# Mutating an antibody Fv against an Azospirillum ribbon-helix-helix protein

## The starting interface

The starting design was an antibody Fv directed at a ribbon-helix-helix domain-containing protein from Azospirillum thermophilum. All structures and binding outcomes described here are computational predictions, and none was measured experimentally.

Target sequence: MARTSGGKEGPLLVCRNVKVSGRRTSLRMEPYIWESLKEICEREGMTLNEICTQIDQRKGEANLTASIRVFIVSYYRTAIGVRGFSENGPSSILRKAMDDAVPLDD

Starting design: VH: QVQLVQSGAEVKKPGSSVKVSCKASGGNSNVRDISWVRQAPGQGLEWMGGIGDPRGTPNYAQKFQGRVTITADESTSTAYMELSSLRSEDTAVYYCARSYLSTYFFYFWGQGTLVTVSS VL: DIVMTQSPDSLAVSLGERATINCKSSQSLKKKGIKNPSLAWYQQKPGQPPKLLIYWASSQGSGVPDRFSGSGSGTDFTLTISSLQAEDVAVYYCQQAYKTPVTFGQGTKVEIK

Predicted complex (target, then binder):
């Protein structure tokens, strides 16, 4: 079952206003990306504006939303590397990741 | 929202030591990237040192090297600054302040702790 | 150590008028690979801790009114209060975050004329 918070009839993107490097901007990203950012903010004690600003300062020529997605992947890959995989059977990871990121629409 | 709450005011004699605490509370309260900044009466702001990772090595301003010890305890969400061999010129308000990613932009400040050094 | 020099030391401005504070660093605050200079501005009222107004030279801190703006590059930086309000009476400090030891300007006192 697919679920999006911002785009039931159009793109699967949610638009939110954030303050990035002192400027108000609109970011359009998938709900799962917003949820991941929220999680990271909670774990690190940072606000959404602050995390986005840190990324914006370092992204160089890259698009901000693209850089945010790469940051999220890097964050969780680092977390896994610190703790390692605790599961037996990597196929359960693949299935859950596919279901979470690209849910089947019934 | 994160709050930094410091220990109360202290009156000390020259030659003694003081240890000021800074407890992070509210929201997601960790003690990463804590710095200590002091302000003598009527004077500006002076950075003393800081600690990025609680288990890592603190960084001290050369002026305070050998007299200041900065620590952090993740289990209690509390950072500490201890200043030894106190002199009258150490009379100041001592602030803890927090940044992110060791950027040294201080988004959060404790309320300050007045330390008075008098004979 | 990087020396931070503010001007003027004090400033009197009429309500609703523009206040401008300058800050000069003894070396460039621009890091390779980082978009903006490592420069912050703080506001401090009597009996209170400093409050972050501007970071990365031009980024507004959380809850900071839009009338506060920062600009500059290299070694020369400016804090502007576009329309001074009564609650803006305070001492303002610039601060470099380029390297340790972190250093502050001497402060600029802003008053109502």
């Amino acid at each position: 079952m697919a679920r999006t918070s911002g785009g039931k009839e159009g793109p699967l993107l949610v638009c939110r206003n954030v303050k990035v490097s002192g400027r108000r901007t609109s970011l359009r990203m998938e709900p799962y990306i917003w949820e991941s950012l929220k999680e990271i903010c909670e774990r690190e004690g940072m606000t959404l504006n602050e995390i986005c600003t840190q990324i914006d300062q370092r992204k160089g020529e890259a698009n901000l939303t693209a850089s945010i997605r790469v940051f999220i992947v890097s964050y969780y890959r680092t977390a896994i590397g610190v703790r390692g995989f605790s599961e037996n059977g990597p196929s359960s990871i693949l299935r859950k990741a596919m279901d979470d990121a690209v849910p089947l629409d019934d | 929202q994160v709050q930094l709450v410091q220990s109360g005011a202290e009156v000390k004699k020259p030659g003694s030591s003081v240890k000021v605490s800074c407890k992070a509370s509210g929201g997601n309260s960790n003690v990463r990237d804590i710095s200590w900044v002091r302000q003598a009466p009527g004077q500006g702001l002076e950075w003393m040192g800081g600690i990025g990772d609680p288990r890592g090595t603190p960084n001290y301003a050369q002026k305070f090297q050998g007299r200041v010890t900065i620590t952090a305890d993740e289990s209690t969400s509390t950072a500490y600054m201890e200043l030894s061999s106190l002199r009258s010129e150490d009379t100041a308000v001592y602030y803890c302040a927090r940044s992110y990613l060791s950027t040294y932009f201080f988004y959060f400040w404790g309320q300050g702790t007045l330390v008075t050094v008098s004979s | 150590d990087i020396v931070m020099t503010q001007s003027p030391d004090s400033l009197a401005v009429s309500l609703g008028e523009r206040a401008t504070i300058n800050c000069k660093s003894s070396q460039s605050l621009k890091k390779k690979g980082i978009k903006n200079p490592s420069l912050a501005w703080y506001q401090q009222k009597p009996g209170q801790p400093p409050k972050l107004l501007i970071y990365w030279a031009s980024s507004q801190g959380s809850g900071v009114p839009d009338r506060f703006s920062g600009s500059g590059s290299g070694t020369d930086f400016t804090l502007t209060i576009s329309s001074l309000q009564a609650e803006d009476v305070a001492v303002y400090y610039c601060q470099q975050a380029y390297k340790t030891p972190v250093t502050f300007g001497q402060g600029t006192k802003v008053e109502i004329k």

Numbering runs sequentially along each chain, and binder residues are marked VH or VL.

The Fv lay across the target helix running from Asn49 to Lys59. VH Tyr107 and VL Tyr55 hydrogen-bonded to target Glu50, VH Leu101 rested against Gln54, and VL Lys35, Asn36 and Trp56 gathered around Gln57. To one side, VH Asn28 and Tyr100 met target residues between Glu42 and Met46. To the other, VL Ser59, Gln60 and Asp66 reached the stretch from Lys19 to Arg24.

## The central helix

The first candidate, VH L101R, scored far below the starting design. Leucine had packed against target Gln54, whereas the arginine variant could not be placed reliably. A positive charge may have been unwelcome so near target Arg58.

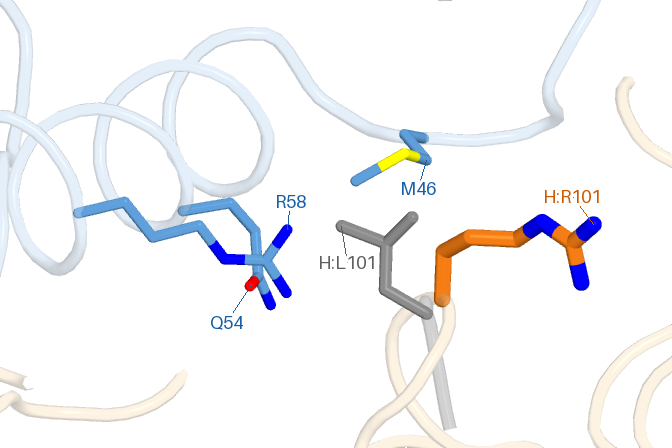
VH L101R overlaid on the earlier pose near target Met46, Gln54 and Arg58, with the old side chain gray, the new one orange and the target blue. Only one of the repeated predictions is pictured each time, with dashes for its possible hydrogen bonds; a bond that most other predictions lack is treated as absent in the text.

Combining VH Y107I with VL K35N was expected to reduce affinity sharply. The tyrosine had hydrogen-bonded to target Glu50, and the lysine had formed a salt bridge with Asp56. Neither replacement could reproduce its predecessor's interaction, but with no dependable pose, their effects could not be separated.

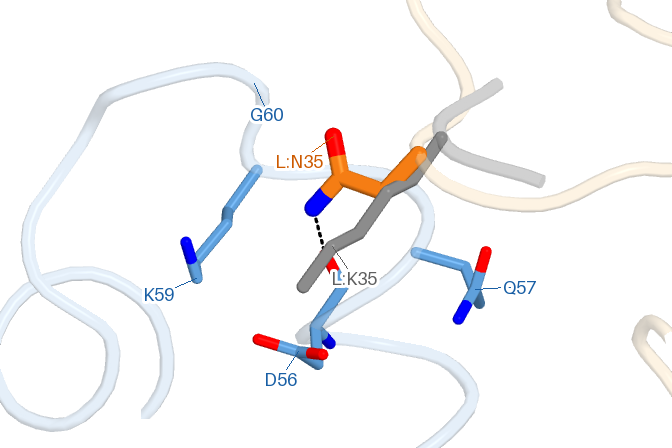
VL K35N beside target Asp56, Gln57, Lys59 and Gly60.

VL Y55K also scored far below the start. This framework tyrosine had bonded to target Glu50 and packed on Thr53. Lysine might in principle pair with the glutamate, yet no convincing complex emerged, suggesting that charge could not replace the ring.

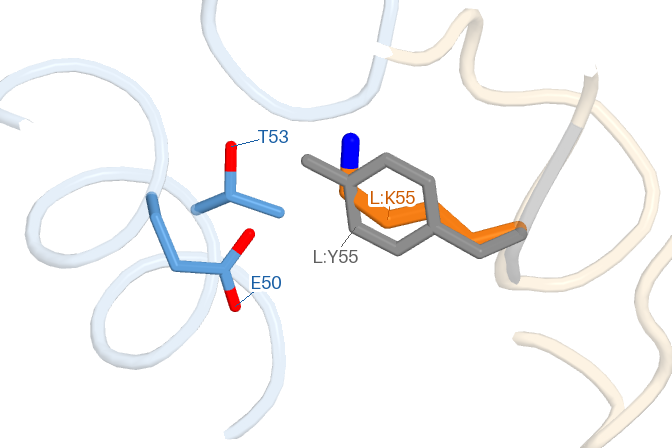
VL Y55K overlaid on the earlier pose, with target Glu50 and Thr53.

A large drop in predicted affinity followed VL Y55R with VL W56F. The pair removed the same tyrosine and shrank the ring lying against target Gln57. The binding mode became uncertain, and either mutation could have been responsible.

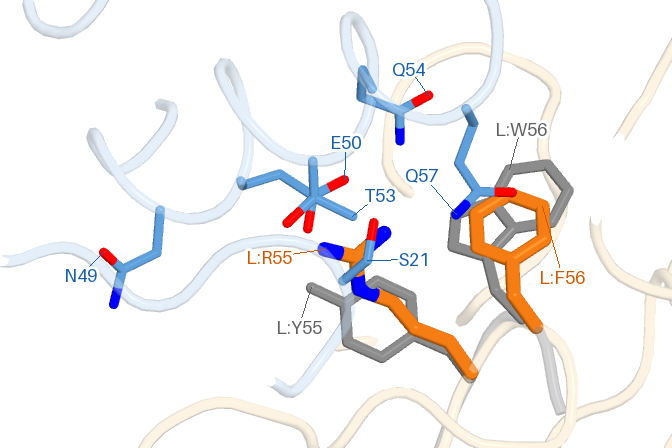
VL Y55R and W56F overlaid on the earlier pose near target Glu50, Thr53, Gln54 and Gln57.

## CDR-L2

VL G61E was expected to reduce affinity greatly. The glycine had no stable target contact and the variant had no reliable pose, so contacts did not explain the result. Repulsion from target Glu50 or strain in the loop was possible.

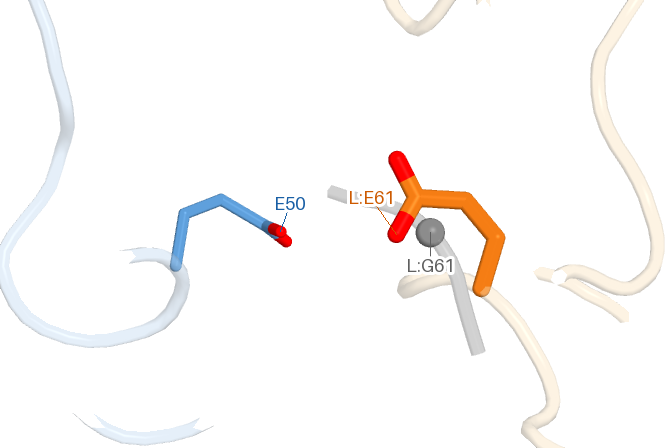
VL G61E with target Glu50.

With VL S58Q, the candidate scored above the starting design. Serine had only grazed target Ser21 and Gly22, while the longer glutamine hydrogen-bonded to the Ser21 backbone. That reach probably explained the gain, even though VL Lys35 now sat near the like-charged target Arg23. This became the running best.

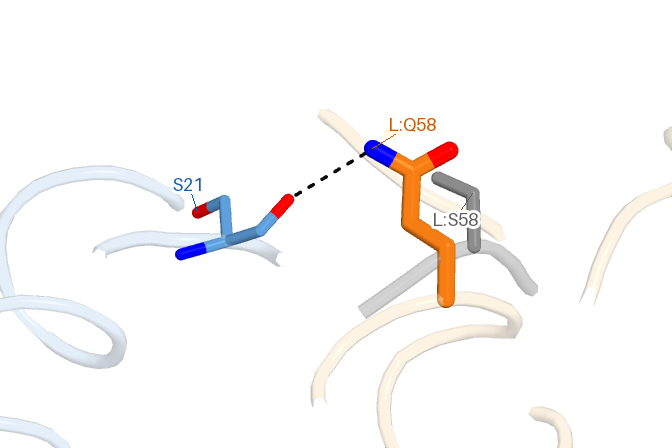
VL S58Q beside target Ser21.

## The heavy-chain loops and their VL partners

VH L101F together with VL Y55S scored below the running best. Phenylalanine kept the packing on target Gln54 and added Met46, but serine lost touch with Thr53. VH Tyr107 also lost a hydrogen bond it had been making to Gln54. The missing VL ring was a plausible cause, though not an isolated one.

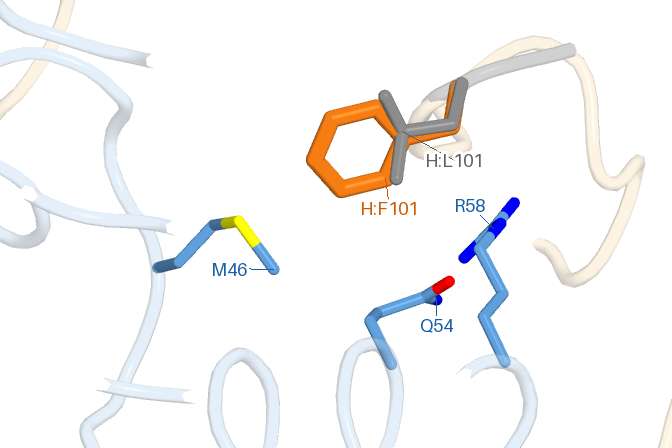
VH L101F among target Met46, Gln54 and Arg58.

The pairing of VH N30E and VL K35I was expected to reduce affinity substantially. VH position 30 made no lasting contact in either form. Isoleucine preserved the backbone hydrogen bond to target Gln57 and packed against Asp56, but could not form the salt bridge, which seemed the likelier cost.

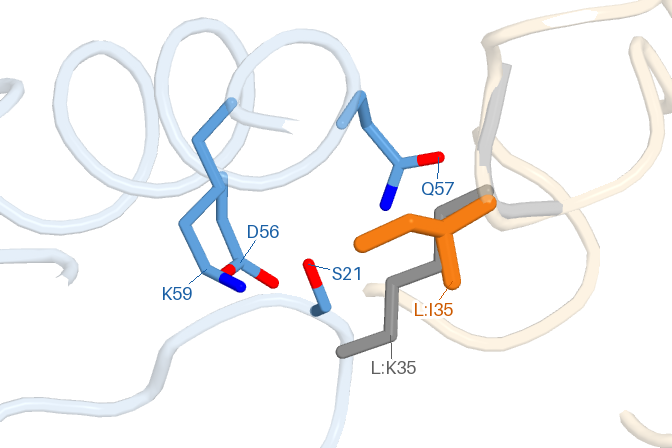
VL K35I with target Ser21, Asp56, Gln57 and Lys59.

VH Y100F with VH Y107H was expected to enhance affinity, and both were carried forward. Phenylalanine gave up the hydroxyl bond to the target Gly45 backbone and packed on Gly45 and Met46. Histidine stayed against Glu50 without tyrosine's bond to Gln54. The lost hydrogen bonds were apparently dispensable, but the contacts did not show which mutation helped, or why.

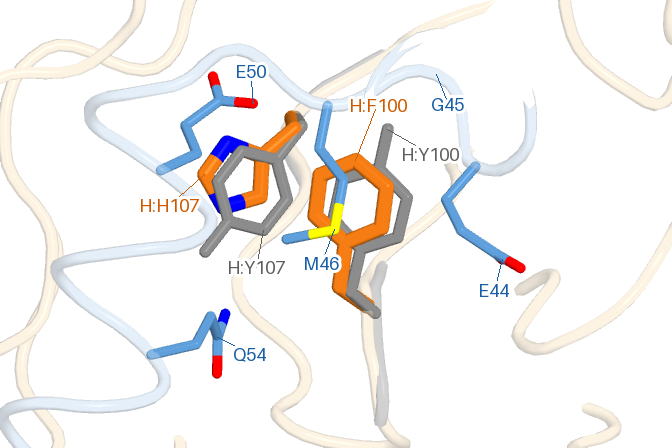
VH Y100F and Y107H near target Gly45, Met46, Glu50 and Gln54.

Adding VH F100I and VL I34Y gave a candidate that scored below the new running best. Isoleucine retained target Met46 but lost Gly45, while tyrosine turned a glancing contact with Gln57 and Arg58 into packing. A flat ring may have covered the glycine backbone better than a branched side chain.

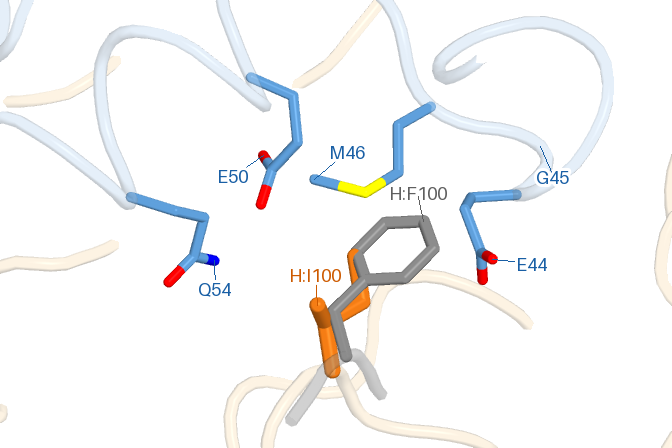
VH F100I near target Gly45, Met46 and Glu50.

VH G27V left predicted affinity about unchanged and was not kept. Unlike glycine, valine brushed target Glu42, Arg43 and Gly45, but neighboring VH Asn28 lost its bond to the Arg43 backbone. The effects may have cancelled.

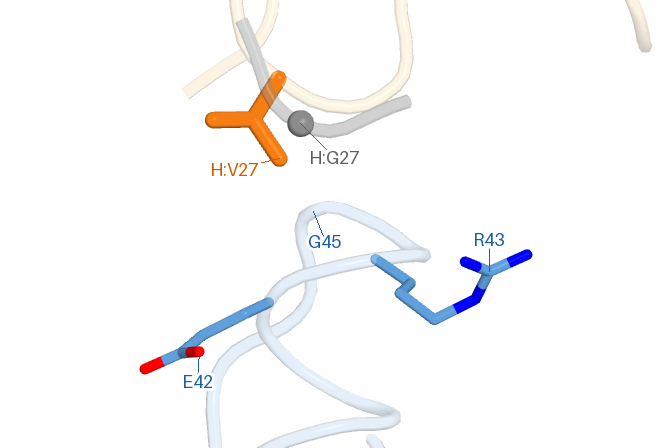
VH G27V beside target Glu42, Arg43 and Gly45.

## The light-chain face around Thr53 and Gln57

On its own, VL Y55V scored far below the running best. Valine did not reach target Thr53. VL Trp56 also came away from Thr53 and Gln54, and VH Phe100 from Gly45, although VL Ser59 gained a bond to the Gly22 backbone. The tyrosine thus appeared to support packing beyond its own.

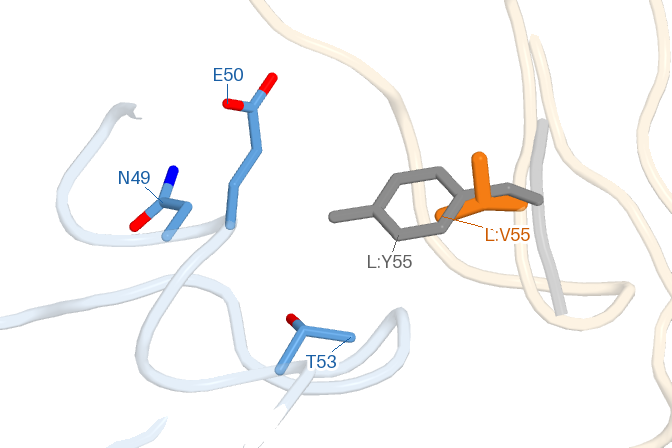
VL Y55V with target Asn49, Glu50 and Thr53.

VL K35Y plus VL S59L was expected to reduce affinity steeply. Tyrosine kept the contacts with target Gln57 but not the Asp56 salt bridge, and leucine packed on Ser21 as serine had. VL Gln58 lost its Ser21 bond and VL Tyr55 its Thr53 packing. New VH contacts at Glu44 and Gly45 evidently did not compensate.

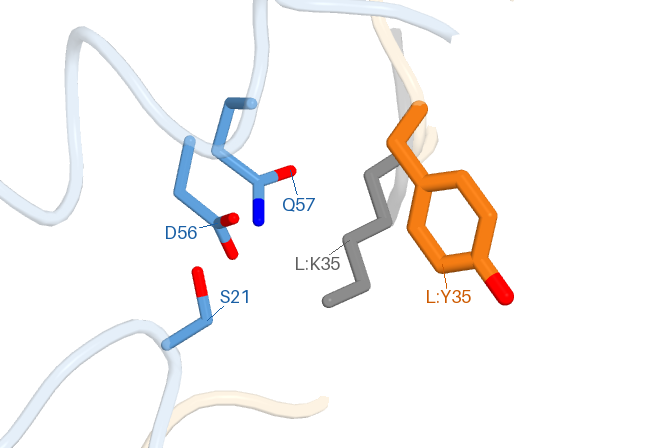
VL K35Y near target Ser21, Asp56 and Gln57.

The single mutation VL K35P likewise scored far below the running best. Proline still touched target Gln57, but with neither a charge nor a backbone NH, it lost the Asp56 salt bridge and the Gln57 backbone bond. VL Trp56 also slipped off Thr53 and Gln54.

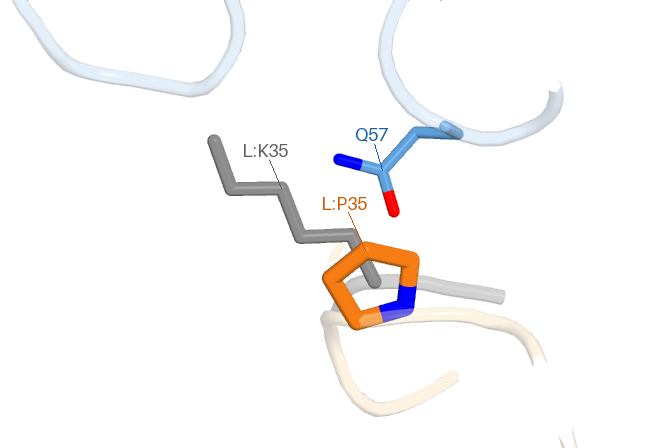
VL K35P beside target Gln57, with the old binder overlaid on the new pose.

Predicted affinity fell with VL G33M and VL W56L. Methionine, like glycine, only skimmed target Gln57 and Arg58. Tryptophan had spanned Thr53, Gln54 and Gln57, whereas leucine reached only Gln57. The smaller footprint probably outweighed the contacts gained by nearby VL residues.

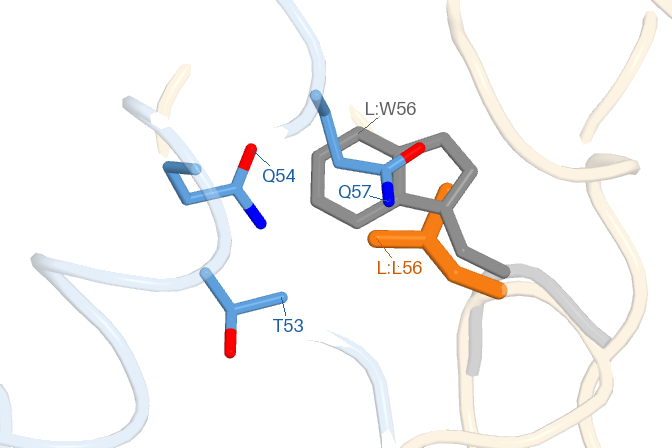
VL W56L against target Thr53, Gln54 and Gln57.

VL G33N with VL K35R scored above the running best and replaced it. Asparagine made a new hydrogen bond to target Asp105. Arginine kept the Asp56 salt bridge and the Gln57 contacts, despite lying near the positive Arg23 and Lys59. VH Arg32, Asp53 and Leu101 gained packing on target Ser92, Pro90 and Leu94, respectively. The broader interface may have explained the gain, which could not be credited to either mutation alone.

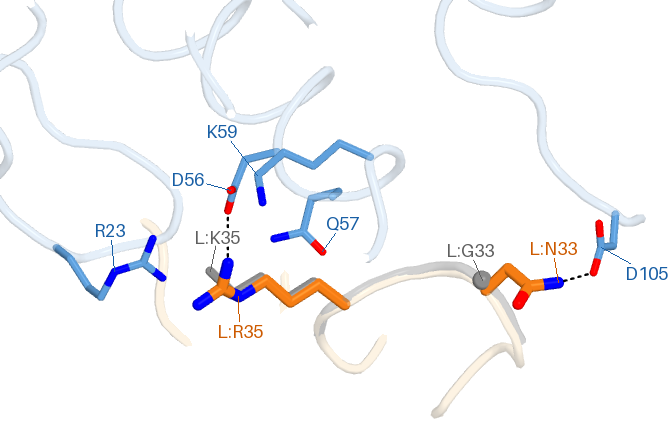
VL G33N and K35R with target Arg23, Asp56, Gln57, Lys59 and Asp105, the old binder overlaid on the new pose.

VH T103Y combined with VL N33Y was expected to reduce affinity markedly. Threonine had lightly touched target Gln54, and asparagine had bonded to Asp105. No trustworthy pose was found, perhaps because one or both rings crowded the interface.

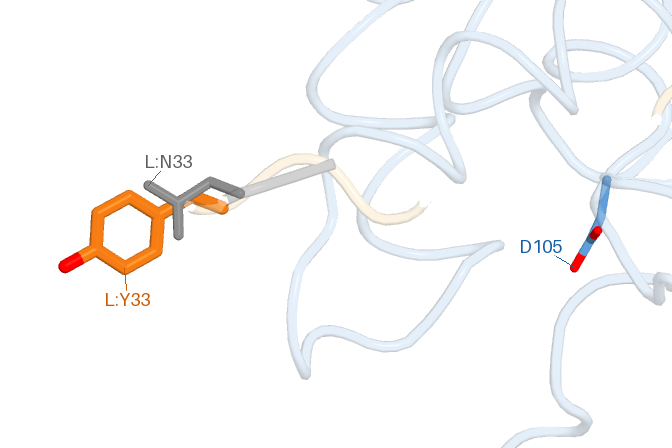
VL N33Y near target Asp105.

## The resulting interface

The best design overall carried VH Y100F and Y107H with VL G33N, K35R and S58Q. It scored far above the start, with a confidently predicted interface.

Final design: VH: QVQLVQSGAEVKKPGSSVKVSCKASGGNSNVRDISWVRQAPGQGLEWMGGIGDPRGTPNYAQKFQGRVTITADESTSTAYMELSSLRSEDTAVYYCARSFLSTYFFHFWGQGTLVTVSS VL: DIVMTQSPDSLAVSLGERATINCKSSQSLKKKNIRNPSLAWYQQKPGQPPKLLIYWAQSQGSGVPDRFSGSGSGTDFTLTISSLQAEDVAVYYCQQAYKTPVTFGQGTKVEIK

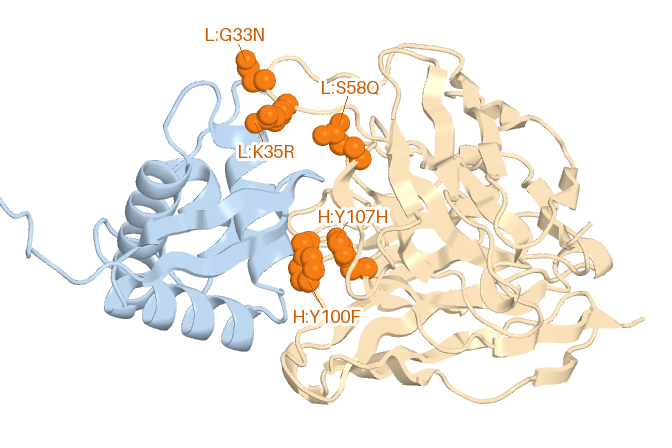
The whole final complex, with the target pale blue, the binder pale orange and side chains that differ from the start as orange spheres.

The predictions favored a firm hold on the central helix. VL position 35 called for a long, positive side chain pairing with target Asp56, and a backbone free to bond with Gln57. Tyrosine at VL 55 and tryptophan at VL 56 covered the surface from Glu50 to Gln57. In VH, the favored set was phenylalanine at 100 over target Gly45 and Met46, leucine at 101 against Gln54, Leu94, Arg95 and Met98, and histidine at 107, which bonded to Glu50 in the final model.

At the edges, the models favored neutral polar side chains that reached a partner: VL Gln58 to the target Ser21 backbone and, as part of a paired change, VL Asn33 to Asp105. They argued against removing the charge at VL 35, replacing the VL 55 and 56 rings, and placing arginine at VH 101 or glutamate at VL 61. Tyrosines at VH 103 and VL 33 were also disfavored, at least together.